Side-chain requirements of a minibinder directed at RcsA

The target was RcsA, a transcriptional regulatory protein of the Enterobacterales. Its binding site comprised a helix running through Y10, Y11, L14, A15, S18 and L22, a second helical stretch bearing T110, I113 and Y114, and neighbouring strand and loop residues, including F83, S85, E87 and K106.

Target sequence: MSSLIVDKCYYTQLALHSLLQLNGQNQKDILSLKDINELQATCNSLTPEIIFVNEDCFTSDAQSGHALRKVIDAHPGTLFFIFISKENLNYQNYVPIRKNIIILSKSIRTTTIYQLIAHNLLLSRSAEVEQLLDLTPVSLSRTESSILKMWMSGLNTQNISQHLNIKQKTVASHKGNIKRKVKTQNKQAIYHVVKLTDILTSGMFVGRTQPLRPTSEPDEFSVPFG

Starting binder sequence: DFEEEFDKQMGEFRDALKNFSDALNDDSDDGKKMLKELKKQAKEIIKILKKYDDEHKEYYKEEKRGFKFLMALFEEFIKQ

Predicted complex (target, then binder):
């Protein structure tokens, strides 16, 4: 049983080492790694139970993002915790984007991260207060993805309603669903989580939405031909 | 400095954690005693973290976030 930590922050490394040891892992089985290249090399000969990765280890260049995706795809039984490090998002929650991938904040409640580790590893259920953890993987519908893109571009509910030819109440409902899925009211945090999801998976969004269409294309049904 | 004080105290915490883990694995009567000692060491770590907390408020936001994460973890552990 082993766990890997890919984070440059000394204090985070210490916290995660302590957390894992308190959950019964031996110190010798907990490794801190400097970057994604070292993670990839280590995972060639080792199948860890948990991998923690801080986003700054893979968001600065495409090569690191591709390498991390390969590790994730090769280890479907490994639980990946992806820490957000982008500033000024005020995000304090978590989002399961796959059964084995959770995006979370280092400002998350400590009881929540204790429970996420224990629940996903099935290590113990003793003495902990039962909490309702929403572990259903999150995906955005095609309509929700379109709304989020327009919303981030500065369009208000009325503009989005007109663009999509749907009622304003329907746009508001979709925004509410997006906020609930990501567990925040902050559109910048929502957009960032979606961007990380795209990097971590083989698609734009969890659930594989269609690529964004140019605005000049008609919305009619197309049939490919030879 | 912070790193010297923290590393020394963290060593004592890790020793106490090993003793607690060993007591649990051996189903020893000493488990409660070892937990009490472990919490004592966690309280000493919290004292060091609080002593240096103001210095980290002006530093890199990533280190500040990690520092707060570390402190919150130990504070929650003591409550258990």

The 80-residue binder faced this site with its first and third helices. All structures and changes in binding described here were predicted by computation, and none was observed experimentally. In each round, replacements were made together in the parent sequence, the best design up to that point. Replacements always refer to the binder, and residues of RcsA are marked as the target's.

(1) S21N altered a first-helix serine with no steady target contact, and F67L a third-helix phenylalanine resting on target Y11. Predicted binding was improved, and both entered the parent sequence. The binder's N21 formed a hydrogen bond to the backbone of target Q21, L67 kept the Y11 contact, and F74 now met target S18. The longer reach of asparagine may have helped, although the two replacements were not separated.

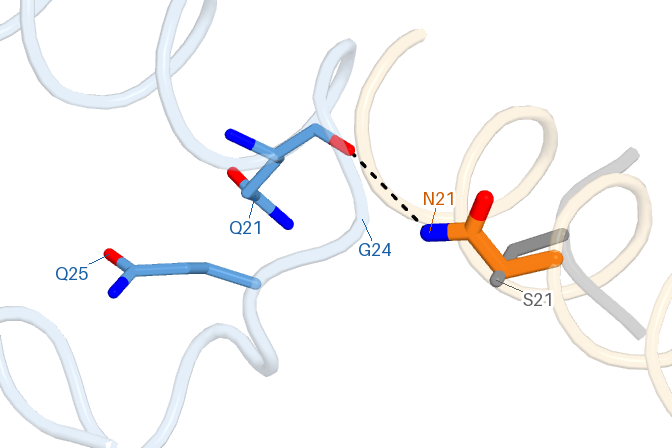
S21N beside target Q21, G24 and Q25, with the old side chain gray, the new one orange and target residues blue. Throughout, dashed lines are the polar contacts of just the one model drawn; the text goes by what most predictions agree on, which may be fewer bonds.

(2) L17M, E62S and L73H were combined. The first leucine had touched target Q21 and L22, the glutamate had paired with target K106 near the like-charged D56, and the second leucine had lain against target A15, L19 and Y114. The set was predicted to be tolerated, without displacing the parent sequence. Methionine kept the same partners, serine lost the salt bridge, and histidine retained target A15 and L19 while hydrogen bonding to S18. That bond, and relief from charge repulsion, may have offset the losses.

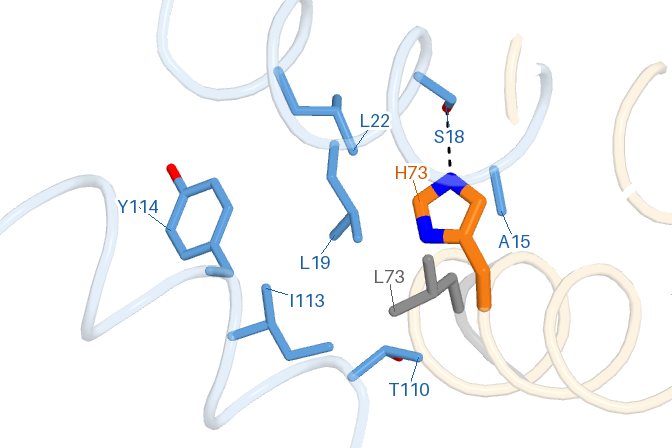
L73H among target A15, S18, L19, T110 and Y114.

(3) D7S replaced an aspartate hydrogen bonded to target Y10, while E76D shortened a third-helix glutamate lying across target T110, T111 and Y114. The design ranked far lower and was discarded. Serine made no steady contact, and the new aspartate touched and hydrogen bonded to target T110 alone. Lost reach at either position could have been responsible.

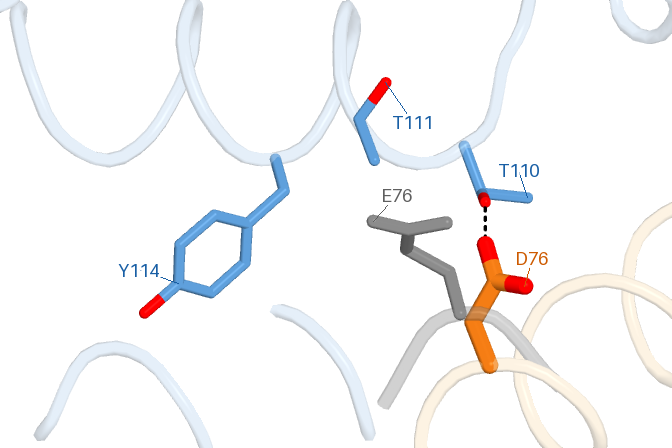
E76D near target T110, T111 and Y114.

(4) F2D and F69Y changed two phenylalanines, one on target Y11 and the other in a pocket formed by target T12, A15, L16, F83, K106 and I113. The pair was predicted to be severely damaging and was dropped. No reliable binding arrangement emerged, so new contacts could not be assigned. Burying a hydroxyl in a largely nonpolar pocket was one plausible cost, and exchanging a ring for a charge at the amino terminus was another.

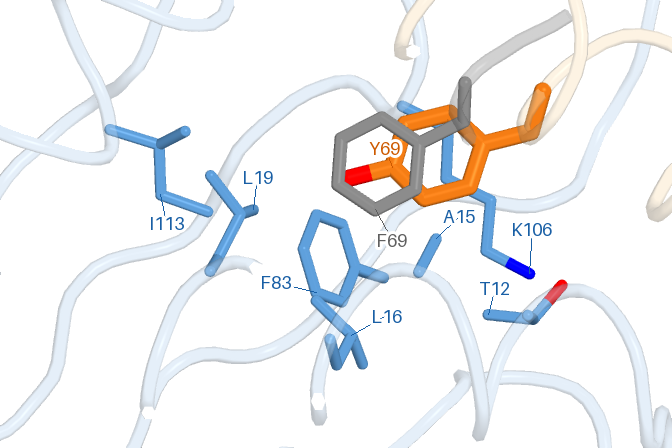
F69Y with the pocket lined by target A15, L16, F83 and I113.

(5) This round introduced F2I, R65E and E76I. The original residues had contacted, respectively, target Y11; target K106 and S85, including a hydrogen bond to the S85 backbone; and target T110, T111 and Y114. Predicted binding was greatly reduced, so the parent sequence stood. The binder's I2 had no steady partner, E65 touched only target K106, and I76 only target T110. The salt bridge from binder E62 also disappeared, suggesting that several losses had accumulated.

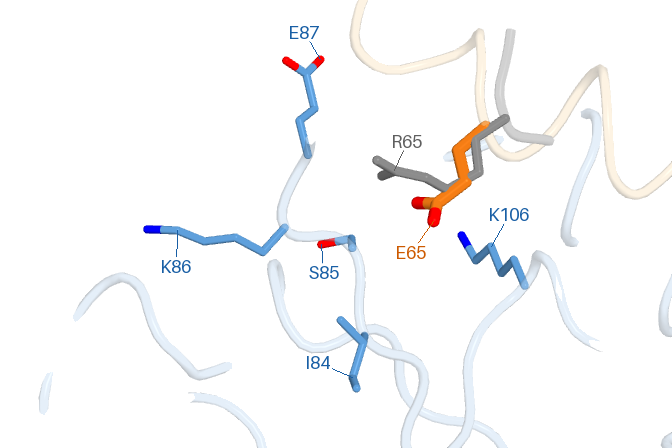
R65E near target S85, E87 and K106.

(6) D7V removed the side chain hydrogen bonded to target Y10, and F74Q the ring resting on target S18. The variant ranked lower and was not kept. Valine found no lasting contact, glutamine only grazed the serine, and the first helix exchanged several partners along target Y10, Y11 and L14. This second setback involving position 7 suggested a role for its hydrogen bond, though neither round isolated it.

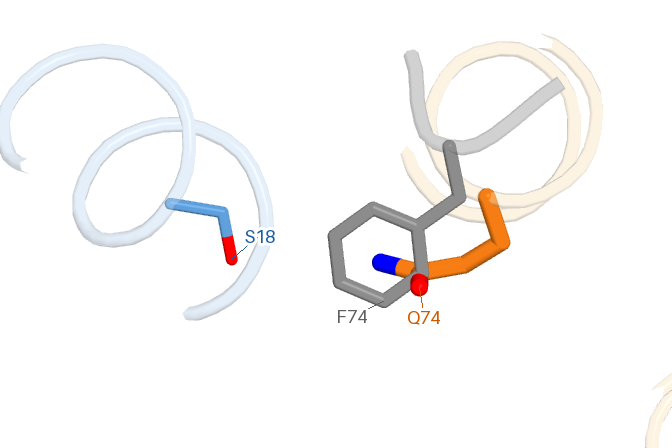
F74Q beside target S18.

(7) Q9M, L49A and K61G concerned a first-helix glutamine without steady contact, a second-helix leucine just reaching target Y11, and a loop lysine forming a salt bridge with target E87. The combination was predicted to be strongly advantageous and became the parent sequence. None of the new residues made substantial contact, although binder E62 gained a hydrogen bond to target S85 and binder Q80 reached target Y114. The contacts did not readily explain so large a gain. Glycine might have let the loop seat the third helix more comfortably.

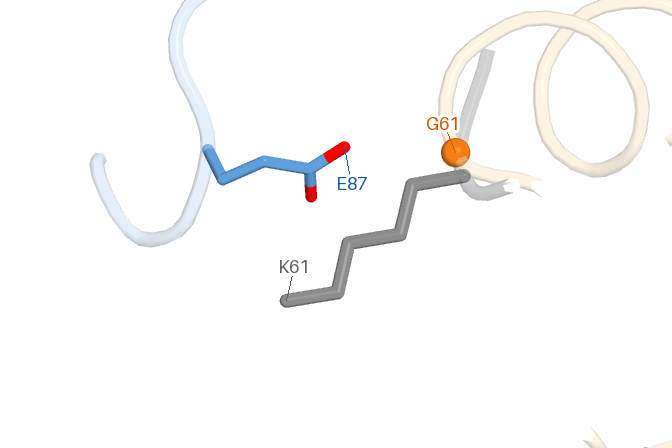
K61G near target E87.

(8) R65L, E76Q and Q80M came next. The arginine had hydrogen bonded to the backbone of target S85, the glutamate had bonded to target T110 while touching T111 and Y114, and the terminal glutamine had rested on target Y114. Predicted binding was essentially unchanged, and the parent sequence was retained. Leucine leaned on target K106, the new glutamine preserved the T110 bond and Y114 contact, and methionine also met Y114. Neither charge appeared essential in this combination.

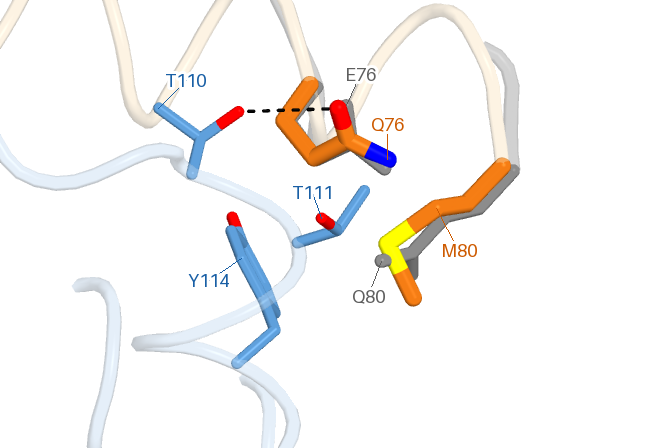
E76Q and Q80M with target T110, T111 and Y114.

(9) R14F replaced a first-helix arginine that only brushed target L14, H17, Q21 and Q27, while D27G altered a loop residue with no steady contact. The design ranked higher, and both were carried forward. The phenylalanine settled against target L14, H17, S18 and Q21, whereas the glycine stayed clear of the interface. A rigid ring probably covered this helical surface better than a flexible, charged chain, though an indirect effect of the glycine remained possible.

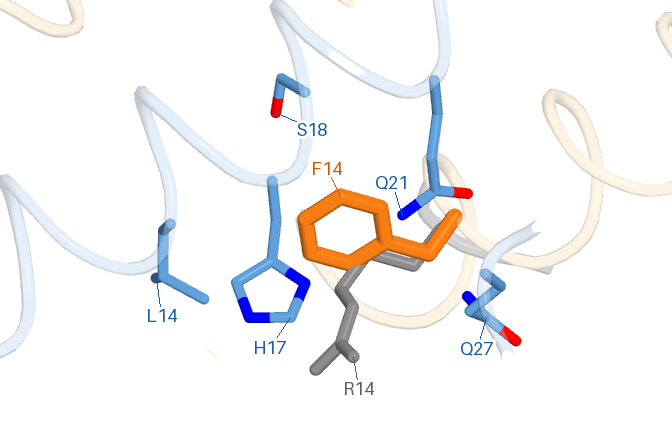
R14F against target L14, H17, S18 and Q21.

(10) E63W, L73M and E76P all fell in the third helix. Position 63 had marginally contacted target C9 and Y11, position 73 had lain against target A15, L19, T110 and Y114, and position 76 had spanned target T110, T111 and Y114. A large reduction in binding was predicted, and the set was rejected. The complex could not be modelled with confidence. Proline, which cannot donate a helical backbone hydrogen bond, was a likely cause, but the other replacements could also have contributed.

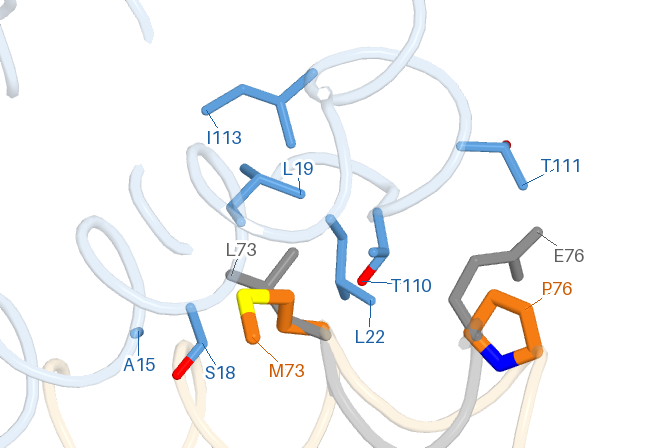
L73M and E76P near target A15, L19, T110 and T111.

(11) N21L exchanged the asparagine bonded to the backbone of target Q21, and F69V the ring in the pocket around target L16 and F83. This pair ranked far below the parent sequence and was abandoned. Leucine scarcely reached target Q21, while valine kept only target K106. Valine was presumably too short to fill the pocket, with the lost hydrogen bond a possible further cost.

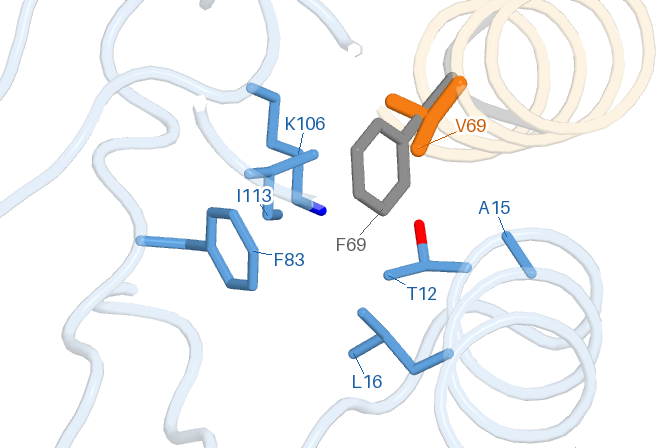
F69V with target T12, A15, L16, F83, K106 and I113.

(12) F13H changed a residue at the edge of target S18, L67F restored the starting residue at the contact with target Y11, and F69M again replaced the pocket ring. The set was predicted to be damaging and was not adopted. Histidine hydrogen bonded to target S18, and the restored phenylalanine still touched Y11. Methionine reached target A15, L16, F83 and K106 but missed T12 and I113. It seemed a partial substitute for the ring, consistent with a smaller setback than in the round containing valine.

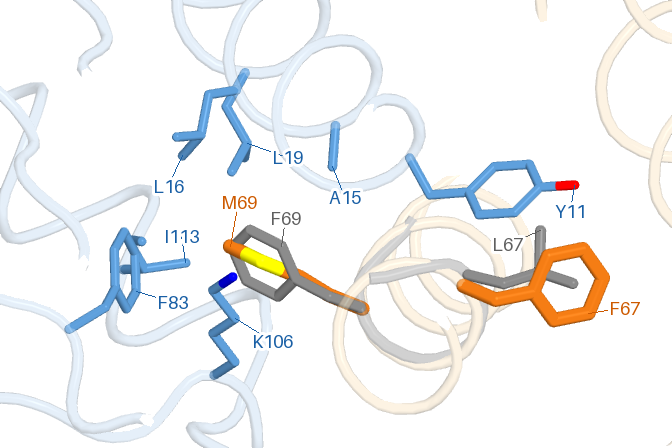
F69M and L67F near target Y11, A15, L16 and F83.

(13) F74Y and E76Y replaced the ring on target S18 and the glutamate that bonded to target T110 and touched T111 and Y114. The design ranked about level with the parent sequence, which was kept. The binder's Y74 added a hydrogen bond to target S18, while Y76 covered the same three residues as glutamate without its bond. Both sites apparently had room for a polar aromatic group.

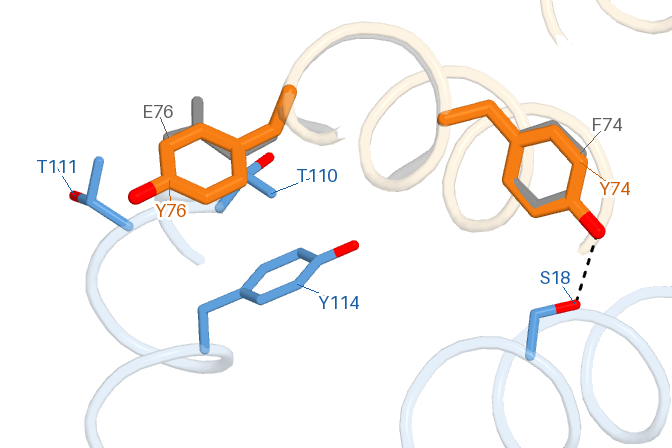
E76Y and F74Y with target S18, T110, T111 and Y114.

(14) G61R altered the loop glycine barely within reach of target E87, and L73S the leucine against target A15, L19, T110 and Y114. Predicted binding fell sharply, and neither was retained. Arginine formed a salt bridge with target E87, but serine made only faint contacts, and binder F69 and E76 lost their hold on target I113 and Y114, respectively. Since histidine had been accommodated at position 73, lost bulk seemed a likelier problem than polarity alone. Giving up the loop glycine may also have mattered.

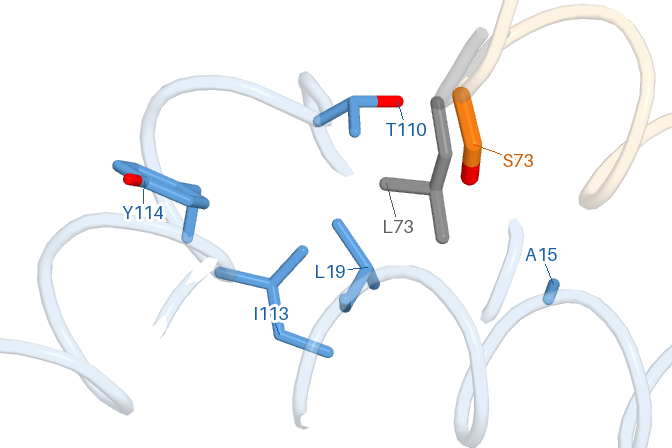
L73S among target A15, L19, T110, I113 and Y114.

(15) F14Q replaced the ring on target L14, H17, S18 and Q21, and G66E a third-helix glycine lying close to target C9, Y11 and T12. The result ranked lower, leaving the parent sequence in place. Glutamine kept only a weak contact with target L14. Glutamate touched target C9 and Y11 and hydrogen bonded to T12, but approached the negative charge of target D7, and the salt bridge from binder E62 was lost. Reduced coverage and repulsion probably outweighed the new contacts.

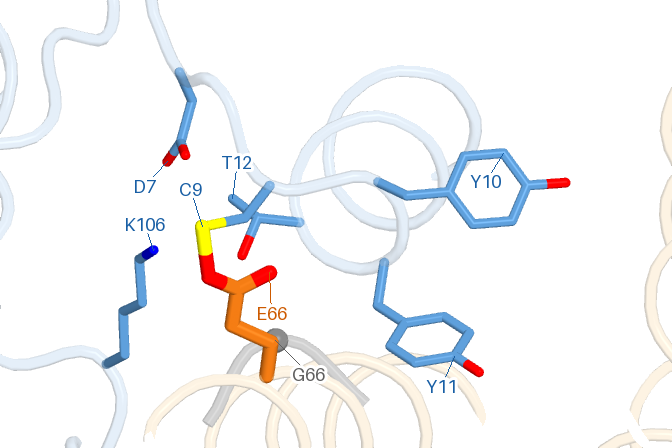
G66E near target D7, C9, Y11 and T12.

(16) R65W replaced an arginine bonded to the backbone of target S85 and paired with E87, while L70N replaced a leucine on target L14 and A15. These changes were predicted to be highly damaging and were discarded. Tryptophan lay against target T12 and K106, bonding to the latter's backbone. Asparagine kept target A15 and bonded to S18, but left L14, as did binder F14. The new hydrogen bonds seemingly could not repay the lost nonpolar packing, and the bulky tryptophan may have shifted the helix.

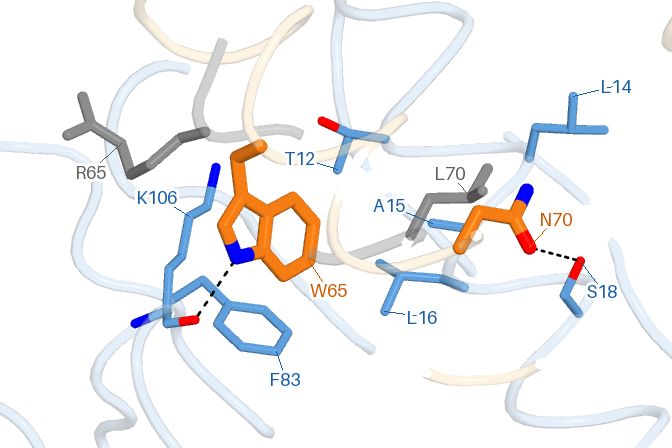
R65W and L70N near target T12, L14, A15, S18 and K106.

(17) L17R and E62R changed the leucine on target Q21 and L22 and the glutamate that bonded to target S85 and paired with K106, close to D56. The variant ranked far lower and was rejected. The binder's R17 hydrogen bonded to the backbone of target Q21 and L22, but R62 had no steady contact, and binder F14 and N21 lost partners. As serine had been tolerated at position 62, the missing salt bridge alone was an unlikely explanation. A positive charge near target K106, or displacement of the first helix by R17, fitted better.

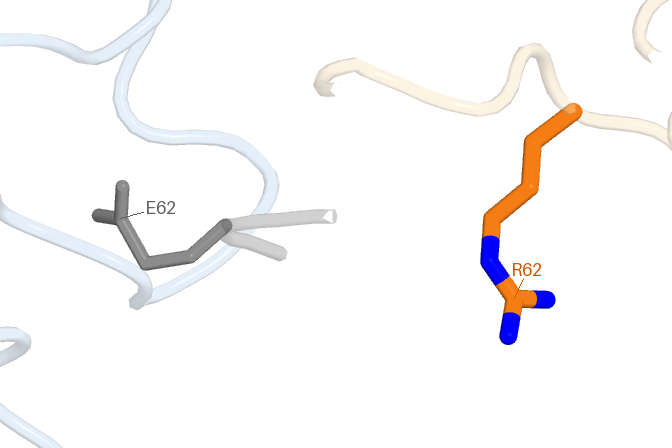
E62R with the old binder laid onto the new pose, and no target residue close enough to be drawn.

The best design was that of round 9, carrying Q9M, R14F, S21N, D27G, L49A, K61G and F67L. It ranked far higher than the starting binder, and its interface was predicted with confidence.

Final binder sequence: DFEEEFDKMMGEFFDALKNFNDALNDGSDDGKKMLKELKKQAKEIIKIAKKYDDEHKEYYGEEKRGLKFLMALFEEFIKQ

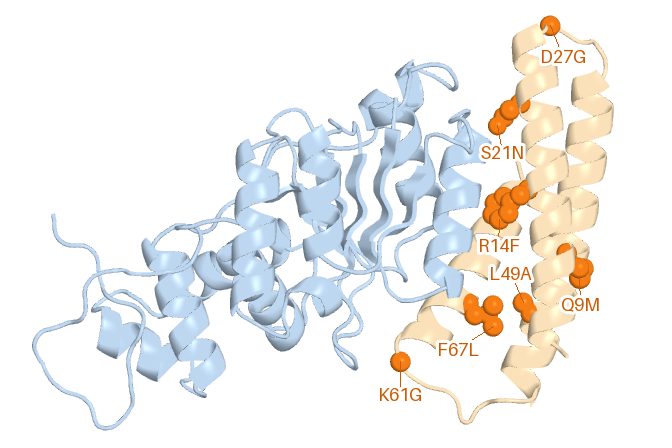
The final complex, with the target pale blue, the binder pale orange and side chains differing from the start shown as orange spheres.

Because replacements were always grouped, the preferences of individual positions remained inferences. The predictions favored a nonpolar core on the binder's third helix: phenylalanine at 69 in the pocket around target L16 and F83, leucine at 70 on target L14 and A15, and leucine or a similarly sized residue at 73 against target A15 and L19. On the first helix, they favored F2 and F6 near target Y11 and a ring at 14 across target L14, H17, S18 and Q21, with hydrogen bonds from binder D7 to target Y10 and from binder N21 to the backbone of target Q21.

The margins allowed more variety. Binder position 74 accepted phenylalanine or tyrosine, 76 accepted glutamate, glutamine or tyrosine, all long enough to reach target Y114, and 65 accepted arginine or leucine. Glycine at 61 ranked well despite forgoing a salt bridge. The predictions disfavored designs with small residues at 69 or 73, a hydroxyl on the ring at 69, proline within the third helix, or charges facing like charges at 62 and 66. Added hydrogen bonds and salt bridges generally did not compensate for lost nonpolar packing.